Biochemist: The target is a mannosyl-glycoprotein endo-beta-N-acetylglucosamidase-like domain-containing protein from Paenibacillaceae: MGRTSPKSNVGKVVGPTLPKGAVSGANLNKTLSGALKGQGNAFVSAGQKYGIDPALLAAIAIHETGNGSSSAAKNKNNVGGMMGKNGLMTFSSLQDGIDKMASNLKRNYIDKGLTTIEQIQKKYAPVGASNDPNNLNSNWINGVSKYYKMLS

The starting minibinder has 68 residues: FFFSRREFKSAFKSLAPKKLRKKFAKDPDGFLEEFFEKVKDDFDEDDIENEEEILLKLVKLFIKILLQ

Backbone model:
Amino acid sequence: MGRTSPKSNVGKVVGPTLPKGAVSGANLNKTLSGALKGQGNAFVSAGQKYGIDPALLAAIAIHETGNGSSSAAKNKNNVGGMMGKNGLMTFSSLQDGIDKMASNLKRNYIDKGLTTIEQIQKKYAPVGASNDPNNLNSNWINGVSKYYKMLS
Amino acid sequence: FFFSRREFKSAFKSLAPKKLRKKFAKDPDGFLEEFFEKVKDDFDEDDIENEEEILLKLVKLFIKILLQ
């Protein structure tokens, strides 16, 4: 009976095998806006390349960039907040930025057996510890789960 | 190596004392931009063994600089 609709997908497996009926780029485009507008197939391509559900990649990018409104998305093609040796990275295309975000998730999560939204969240954006006692990372899981449901 | 800004911020919050966490929260992206501008020539990648060690070394250096 419980109200589990948005958060029921936190146990959803998002890799390394793509789920059956993975979302199309056209369906992603119904929600993508700002710098992300029209980039649904870039998320599908990255998901296929790295074995990650494209709806998860898009949900993270939407949450991290305010659905394409952020300066990093607009000016650096950086939709995942990817940082390297010199700080926030600049990419030559949105596809490259999306691929870099997907590569981080594959390498540091999927390849290490962290394959559900909840498992990824516990490492990527932990909540309820001294480092995030209440709010920023709980907003991450709630927002990402919400967008994942909308996009999948 | 690379990682997300959120992963860096989470590691920082895990390691930093409360006073620094409050300071950082006032302008997180500003402090990060200034930090990486300062250290871009000083960070030695040659002894890097894994990405988690790189992340922790960078976060500890950031904390050291914030204490100055």

Where do they meet?

Structural biologist: The binder's opening loop and first helix lie against target Gly81, Met83, Asn104 and Tyr124. Binder helix 3 covers the target loop around Asn86, while helix 4 reaches target Arg107 and Lys123. Every structure and outcome here is computed, not measured.

Biochemist: Call the best binder so far the template. Does a mutant with tyrosine in place of Glu7, arginine in place of Lys13 and serine in place of Lys40 show enhanced affinity?

Structural biologist: No, predicted affinity is greatly diminished, with no reliable pose. Glu7, in helix 1, hydrogen-bonds to target Asn104 and Tyr109, whereas both lysines are peripheral. Tyrosine may fit poorly there, though its effect isn't isolated.

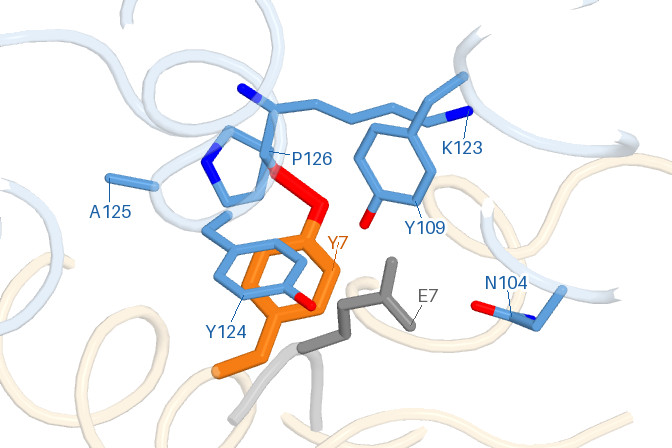
Tyrosine (orange) in place of Glu7 (gray), with target Asn104, Tyr109 and Tyr124 (blue). The close-ups each come from a single predicted structure, whose polar contacts are dashed; the text counts only contacts that most of the models share.

Biochemist: If the template acquires aspartate in place of Ser4, which way would binding move?

Structural biologist: Far downward, by prediction, leaving the pose uncertain. This loop serine hydrogen-bonds to target Tyr124; a carboxylate may be unwelcome so near target Glu64.

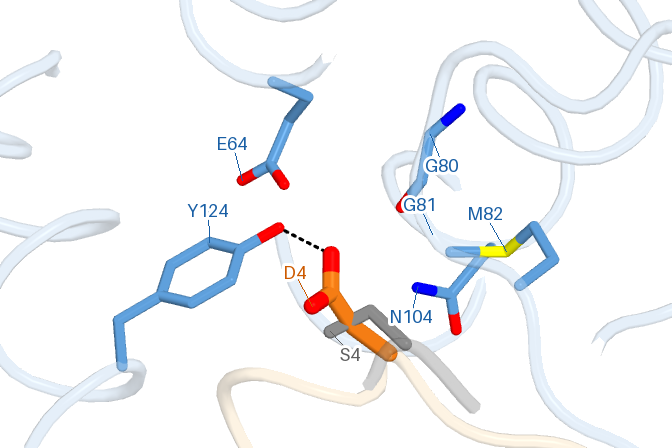
Aspartate in place of Ser4, with target Glu64 and Tyr124.

Biochemist: Assume leucine in place of Ile54. Is binding predicted to drop?

Structural biologist: No, it's predicted to rise greatly, and this becomes the template. In helix 4, isoleucine makes no lasting target contact, and leucine only grazes target Lys85. Binder Phe2 gains a backbone hydrogen bond to target Asn104, but other contacts go, so the gain is largely unexplained.

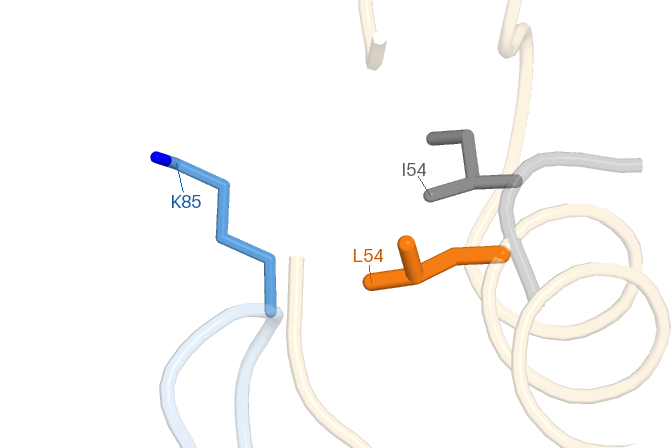
Leucine in place of Ile54, with target Lys85.

Biochemist: How does binding shift, if at all, with tryptophan in place of Phe3?

Structural biologist: Predicted binding shifts sharply downward. This loop position keeps its backbone hydrogen bond with target Met83 but stops packing against Met83 and Gly84, suggesting the larger ring fits badly.

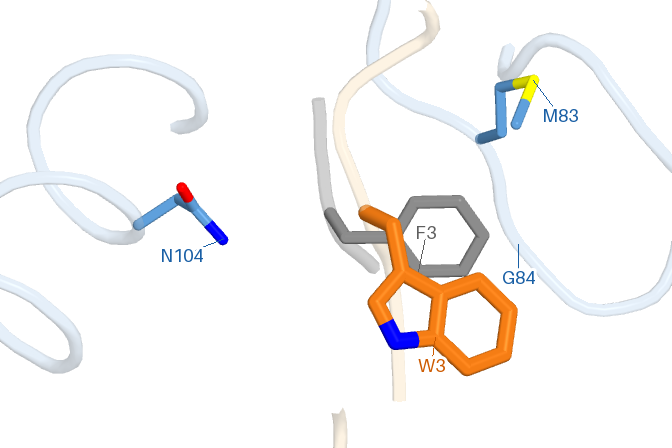
Tryptophan in place of Phe3, with target Met83 and Gly84.

Biochemist: Does proline in place of Glu52 enhance affinity?

Structural biologist: No, modelled affinity is much diminished, and no convincing complex forms. Glu52 rests against target Tyr124; proline probably sacrifices that contact and may distort helix 4.

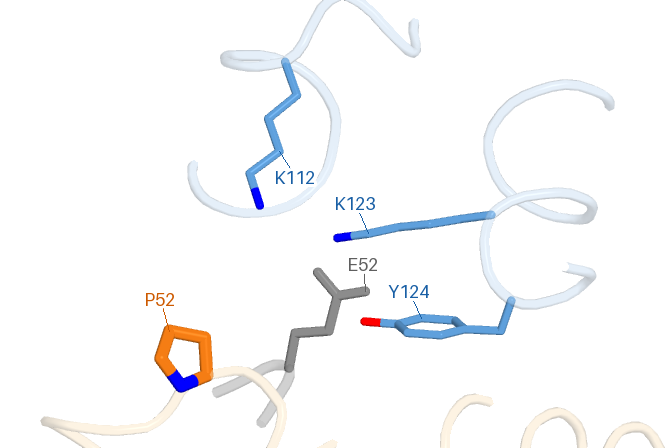
Proline in place of Glu52, overlaid on the template's pose, with target Lys123 and Tyr124.

Biochemist: With tyrosine in place of Phe2 and glycine in place of Leu55, where would binding move?

Structural biologist: Steeply downward is the prediction, without a dependable pose. Phe2 nestles among target Met82, Met89, Lys100 and Asn104, and Leu55 meets target Tyr124. Either an awkward hydroxyl or a loosened helix 4 could be responsible.

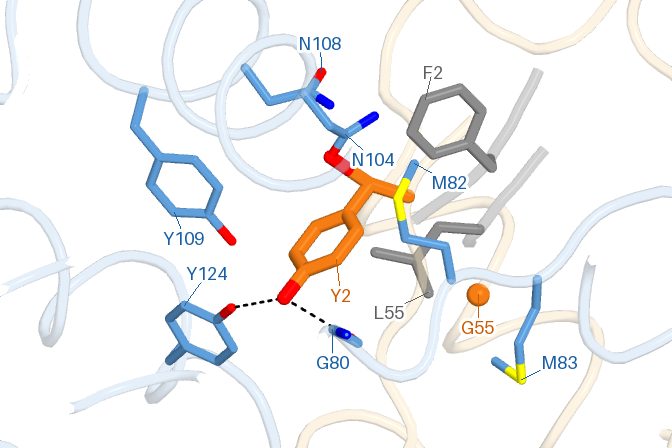
Tyrosine in place of Phe2 and glycine in place of Leu55, with target Met82, Asn104 and Tyr124.

Biochemist: Assume tyrosine in place of Phe36 and alanine in place of Glu45. Does binding drop?

Structural biologist: Yes, it's predicted to drop. Tyrosine gains a hydrogen bond to target Gly84's backbone but leaves Asn86, while alanine gives up contact with target Lys85. The new bond apparently can't offset the pair's costs.

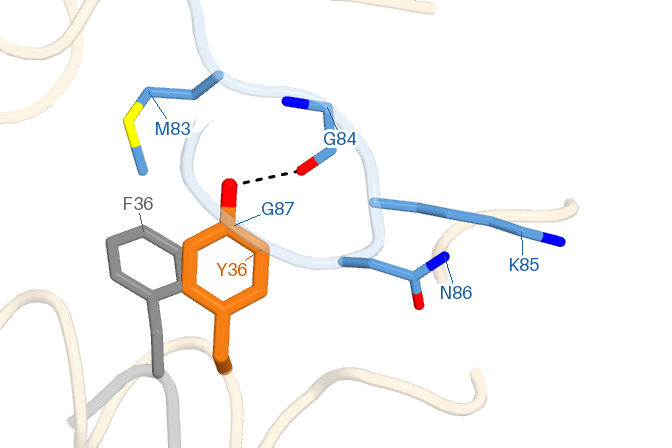
Tyrosine in place of Phe36, with target Met83 through Gly87.

Biochemist: How does binding shift with glutamate in place of Arg21 and methionine in place of both Leu54 and Leu58?

Structural biologist: Computed binding shifts far downward. Arg21's faint contacts with target Asn131 and Asp132 vanish, as does Leu54's with target Lys85, while Met58 settles against that lysine. Such small changes don't explain the loss.

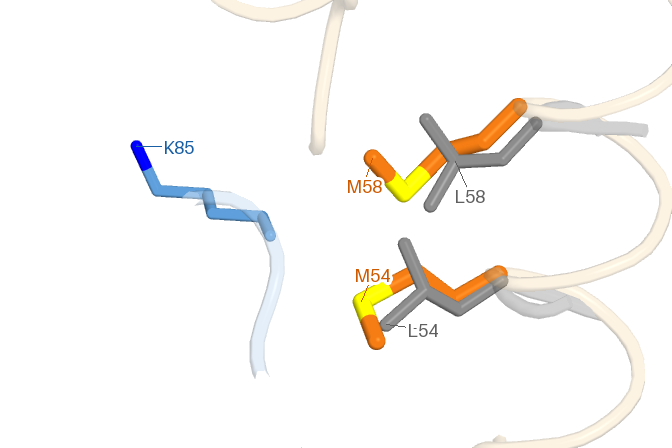
Methionine in place of Leu54 and Leu58, with target Lys85 and the template overlaid on the new pose.

Biochemist: Do isoleucine in place of Leu32 and aspartate in place of Glu51 enhance affinity?

Structural biologist: Yes, predicted affinity is enhanced, and both join the template. Position 32, in helix 3, now brushes target Met83. Aspartate preserves glutamate's salt bridge to target Arg107 and hydrogen bond to Asn108, perhaps with less flexibility to lose. Neither mutation can be credited alone.

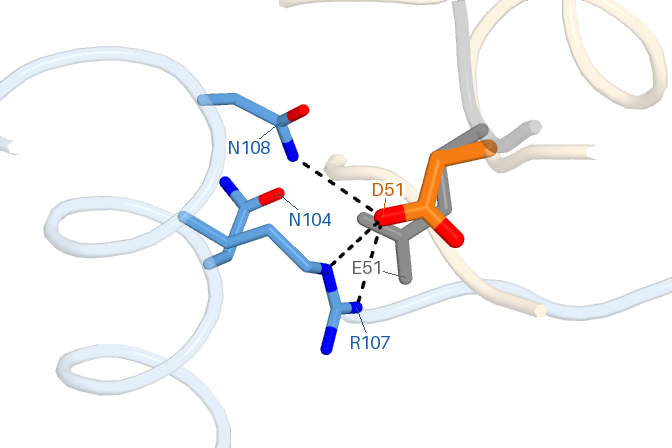
Aspartate in place of Glu51, with target Arg107 and Asn108.

Biochemist: Suppose the template acquires glutamate in place of Phe2. Which way does binding go?

Structural biologist: Sharply downward, as modelled. Glutamate forms a salt bridge with target Lys100 but loses the ring's packing against target Met82, Asn104 and Arg107. A charge pair seems a poor substitute for that broad contact.

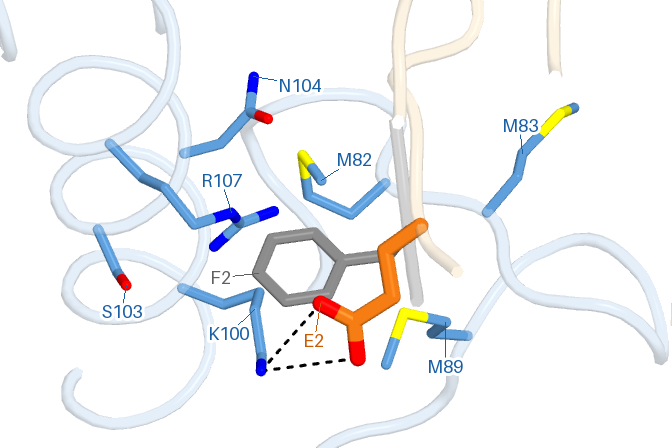
Glutamate in place of Phe2, with target Met82, Lys100 and Arg107.

Biochemist: Assume glutamate in place of Asp41 and tyrosine in place of Phe43. Does binding fall?

Structural biologist: Yes, it's predicted to fall heavily. In this binder loop, tyrosine makes fuller contact with target Lys85, but position 41 loses its backbone hydrogen bond to target Asn86. Binder Phe36 also leaves that asparagine, which may contribute.

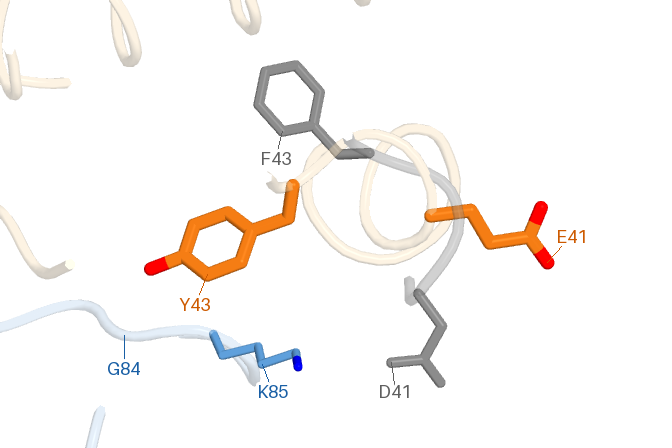
Glutamate in place of Asp41 and tyrosine in place of Phe43, with target Gly84 and Lys85 and the template overlaid on the new pose.

Biochemist: How does binding shift with asparagine in place of both Ser10 and Lys13, and alanine in place of Ser14?

Structural biologist: Predicted binding shifts upward, and the template takes all three helix 1 mutations. Asn10 retains serine's hydrogen bond to target Tyr124's backbone, adding one to target Asn137 and packing against Pro126. Asn13 sits more snugly against target Asn131, which position 14 still only skims. Asn10's longer reach plausibly helps, but isn't tested separately.

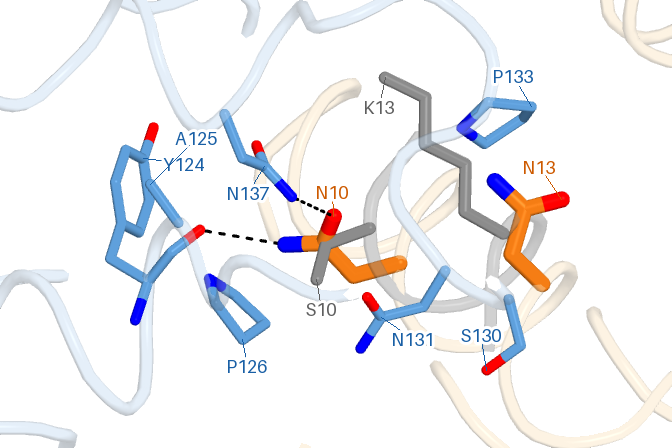
Asparagine in place of Ser10 and Lys13, with target Pro126, Asn131 and Asn137.

Biochemist: Is affinity enhanced with methionine in place of Arg6, asparagine in place of Arg21 and leucine in place of Phe36?

Structural biologist: No, it's predicted to diminish, and the binder repositions. Methionine still touches target Trp140 but loses arginine's salt bridge to target Glu64 and hydrogen bonds to Leu136 and Asn137. Position 21 loses its bond to target Ser130, and position 36 its contact with target Asn86. Arg6's network is the likeliest cost, though unproven.

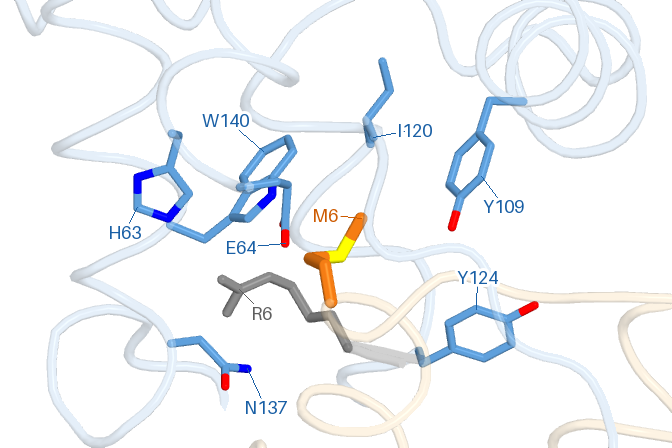
Methionine in place of Arg6, with target Glu64, Asn137 and Trp140.

Biochemist: With methionine in place of Phe1 and glutamate in place of Phe2, where would binding move?

Structural biologist: Downward, the prediction says. Position 1 stays marginal. Glutamate now pairs with target Arg107 but lacks the ring's contacts with target Ser103 and Asn104, again suggesting that packing matters more than charge here.

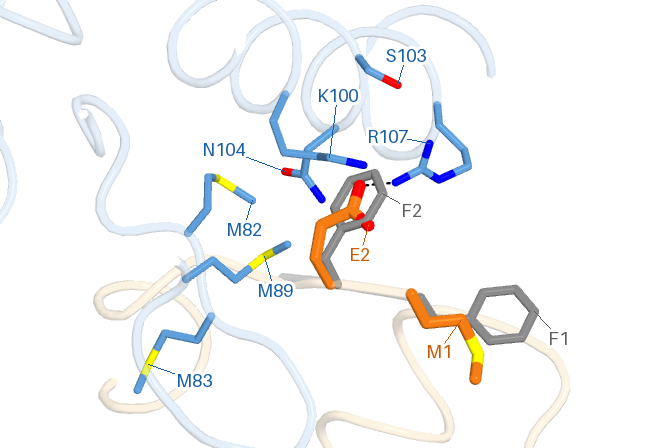
Methionine in place of Phe1 and glutamate in place of Phe2, with target Met82, Asn104 and Arg107.

Biochemist: Assume arginine in place of Phe3. Is binding expected to drop?

Structural biologist: Yes, it's expected to drop steeply, with no trustworthy pose. Phenylalanine lies against target Met83, a greasy partner that probably suits a charged group poorly.

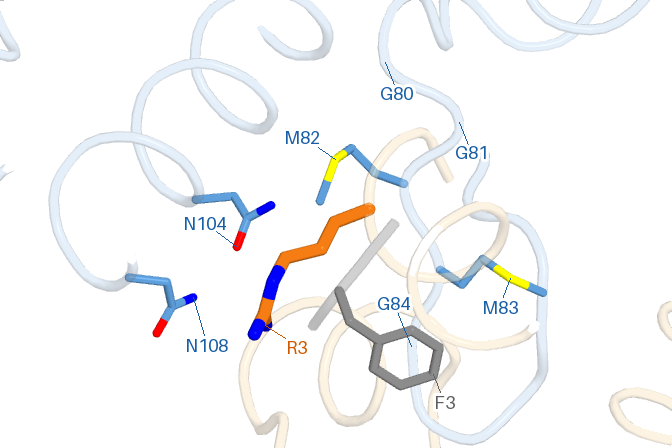
Arginine in place of Phe3, overlaid on the template's pose, with target Met83 and Gly84.

Biochemist: How does binding shift with lysine in place of Phe1, threonine in place of Arg5 and leucine in place of Asp51?

Structural biologist: Modelled binding shifts far downward, and the placement becomes unreliable. Phe1 is peripheral, but Arg5 pairs backbones with target Gly81 and lies along target Met83 and Leu88. Threonine may be too short for that packing, and leucine cannot reproduce Asp51's polar contacts. Either could matter.

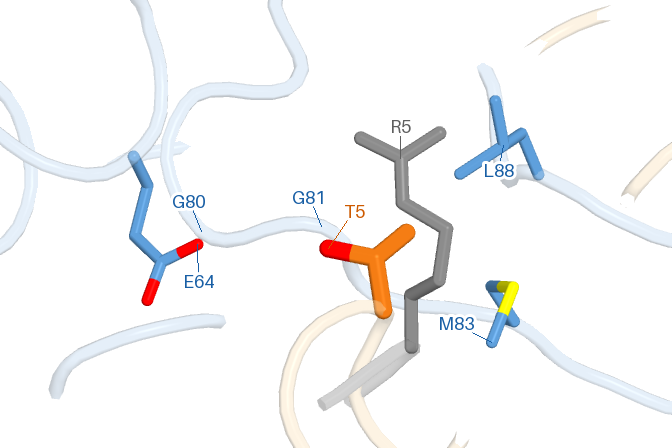
Threonine in place of Arg5, with target Gly81, Met83 and Leu88.

Biochemist: Does the mutant with glycine in place of Phe1 and tyrosine in place of Asn13 show enhanced affinity?

Structural biologist: No, predicted affinity is comparable, so the template stays. Glycine skims the same target residues as phenylalanine, while tyrosine keeps contact with target Asn131 and adds Pro133. Both positions look tolerant, unless their effects cancel.

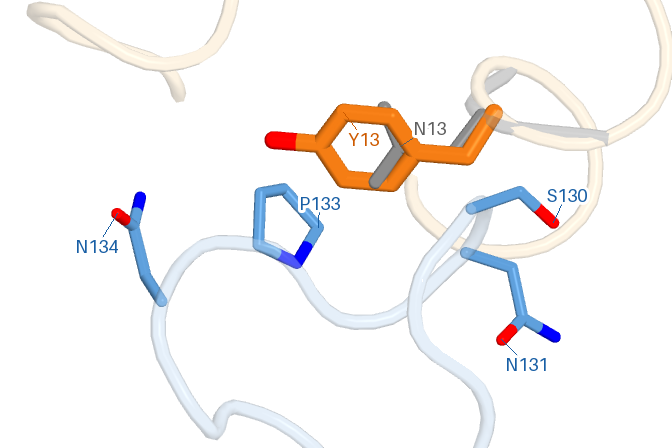
Tyrosine in place of Asn13, with target Asn131 and Pro133.

Biochemist: Which design is best overall?

Structural biologist: The one carrying Asn10, Asn13, Ala14, Ile32, Asp51 and Leu54, with a confidently modelled interface and far better predicted binding than the start: FFFSRREFKNAFNALAPKKLRKKFAKDPDGFIEEFFEKVKDDFDEDDIENDEELLLKLVKLFIKILLQ

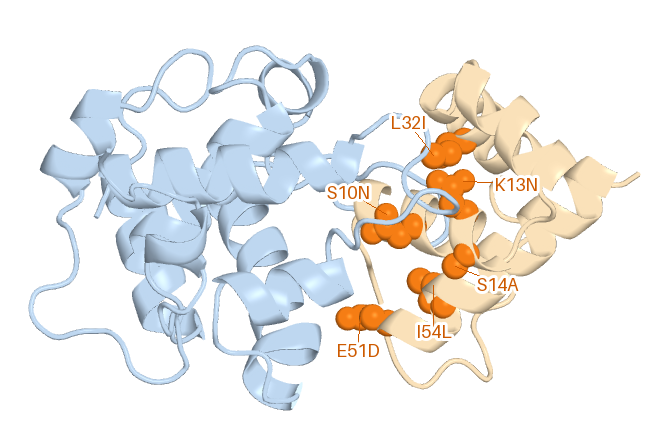
The final complex, with the target pale blue, the binder pale orange and mutated side chains as orange spheres.

Biochemist: So what does this target want from a binder?

Structural biologist: The predictions favor phenylalanines at binder positions 2 and 3 against target Met82 and Met83, with backbone pairing to target Gly81 and Met83. They favor a small, neutral Ser4 beside target Tyr124, Arg6 opposite target Glu64, and hydrogen-bonding side chains at 7 and 10. Farther along, they favor Phe36 and Asp41 against the target's Asn86 loop, an acid at 51 facing target Arg107, and leucine at 54.

They disfavor glutamate at 2, tryptophan or arginine at 3, aspartate at 4 and proline at 52. More broadly, they argue against trading established packing for a new salt bridge or hydrogen bond.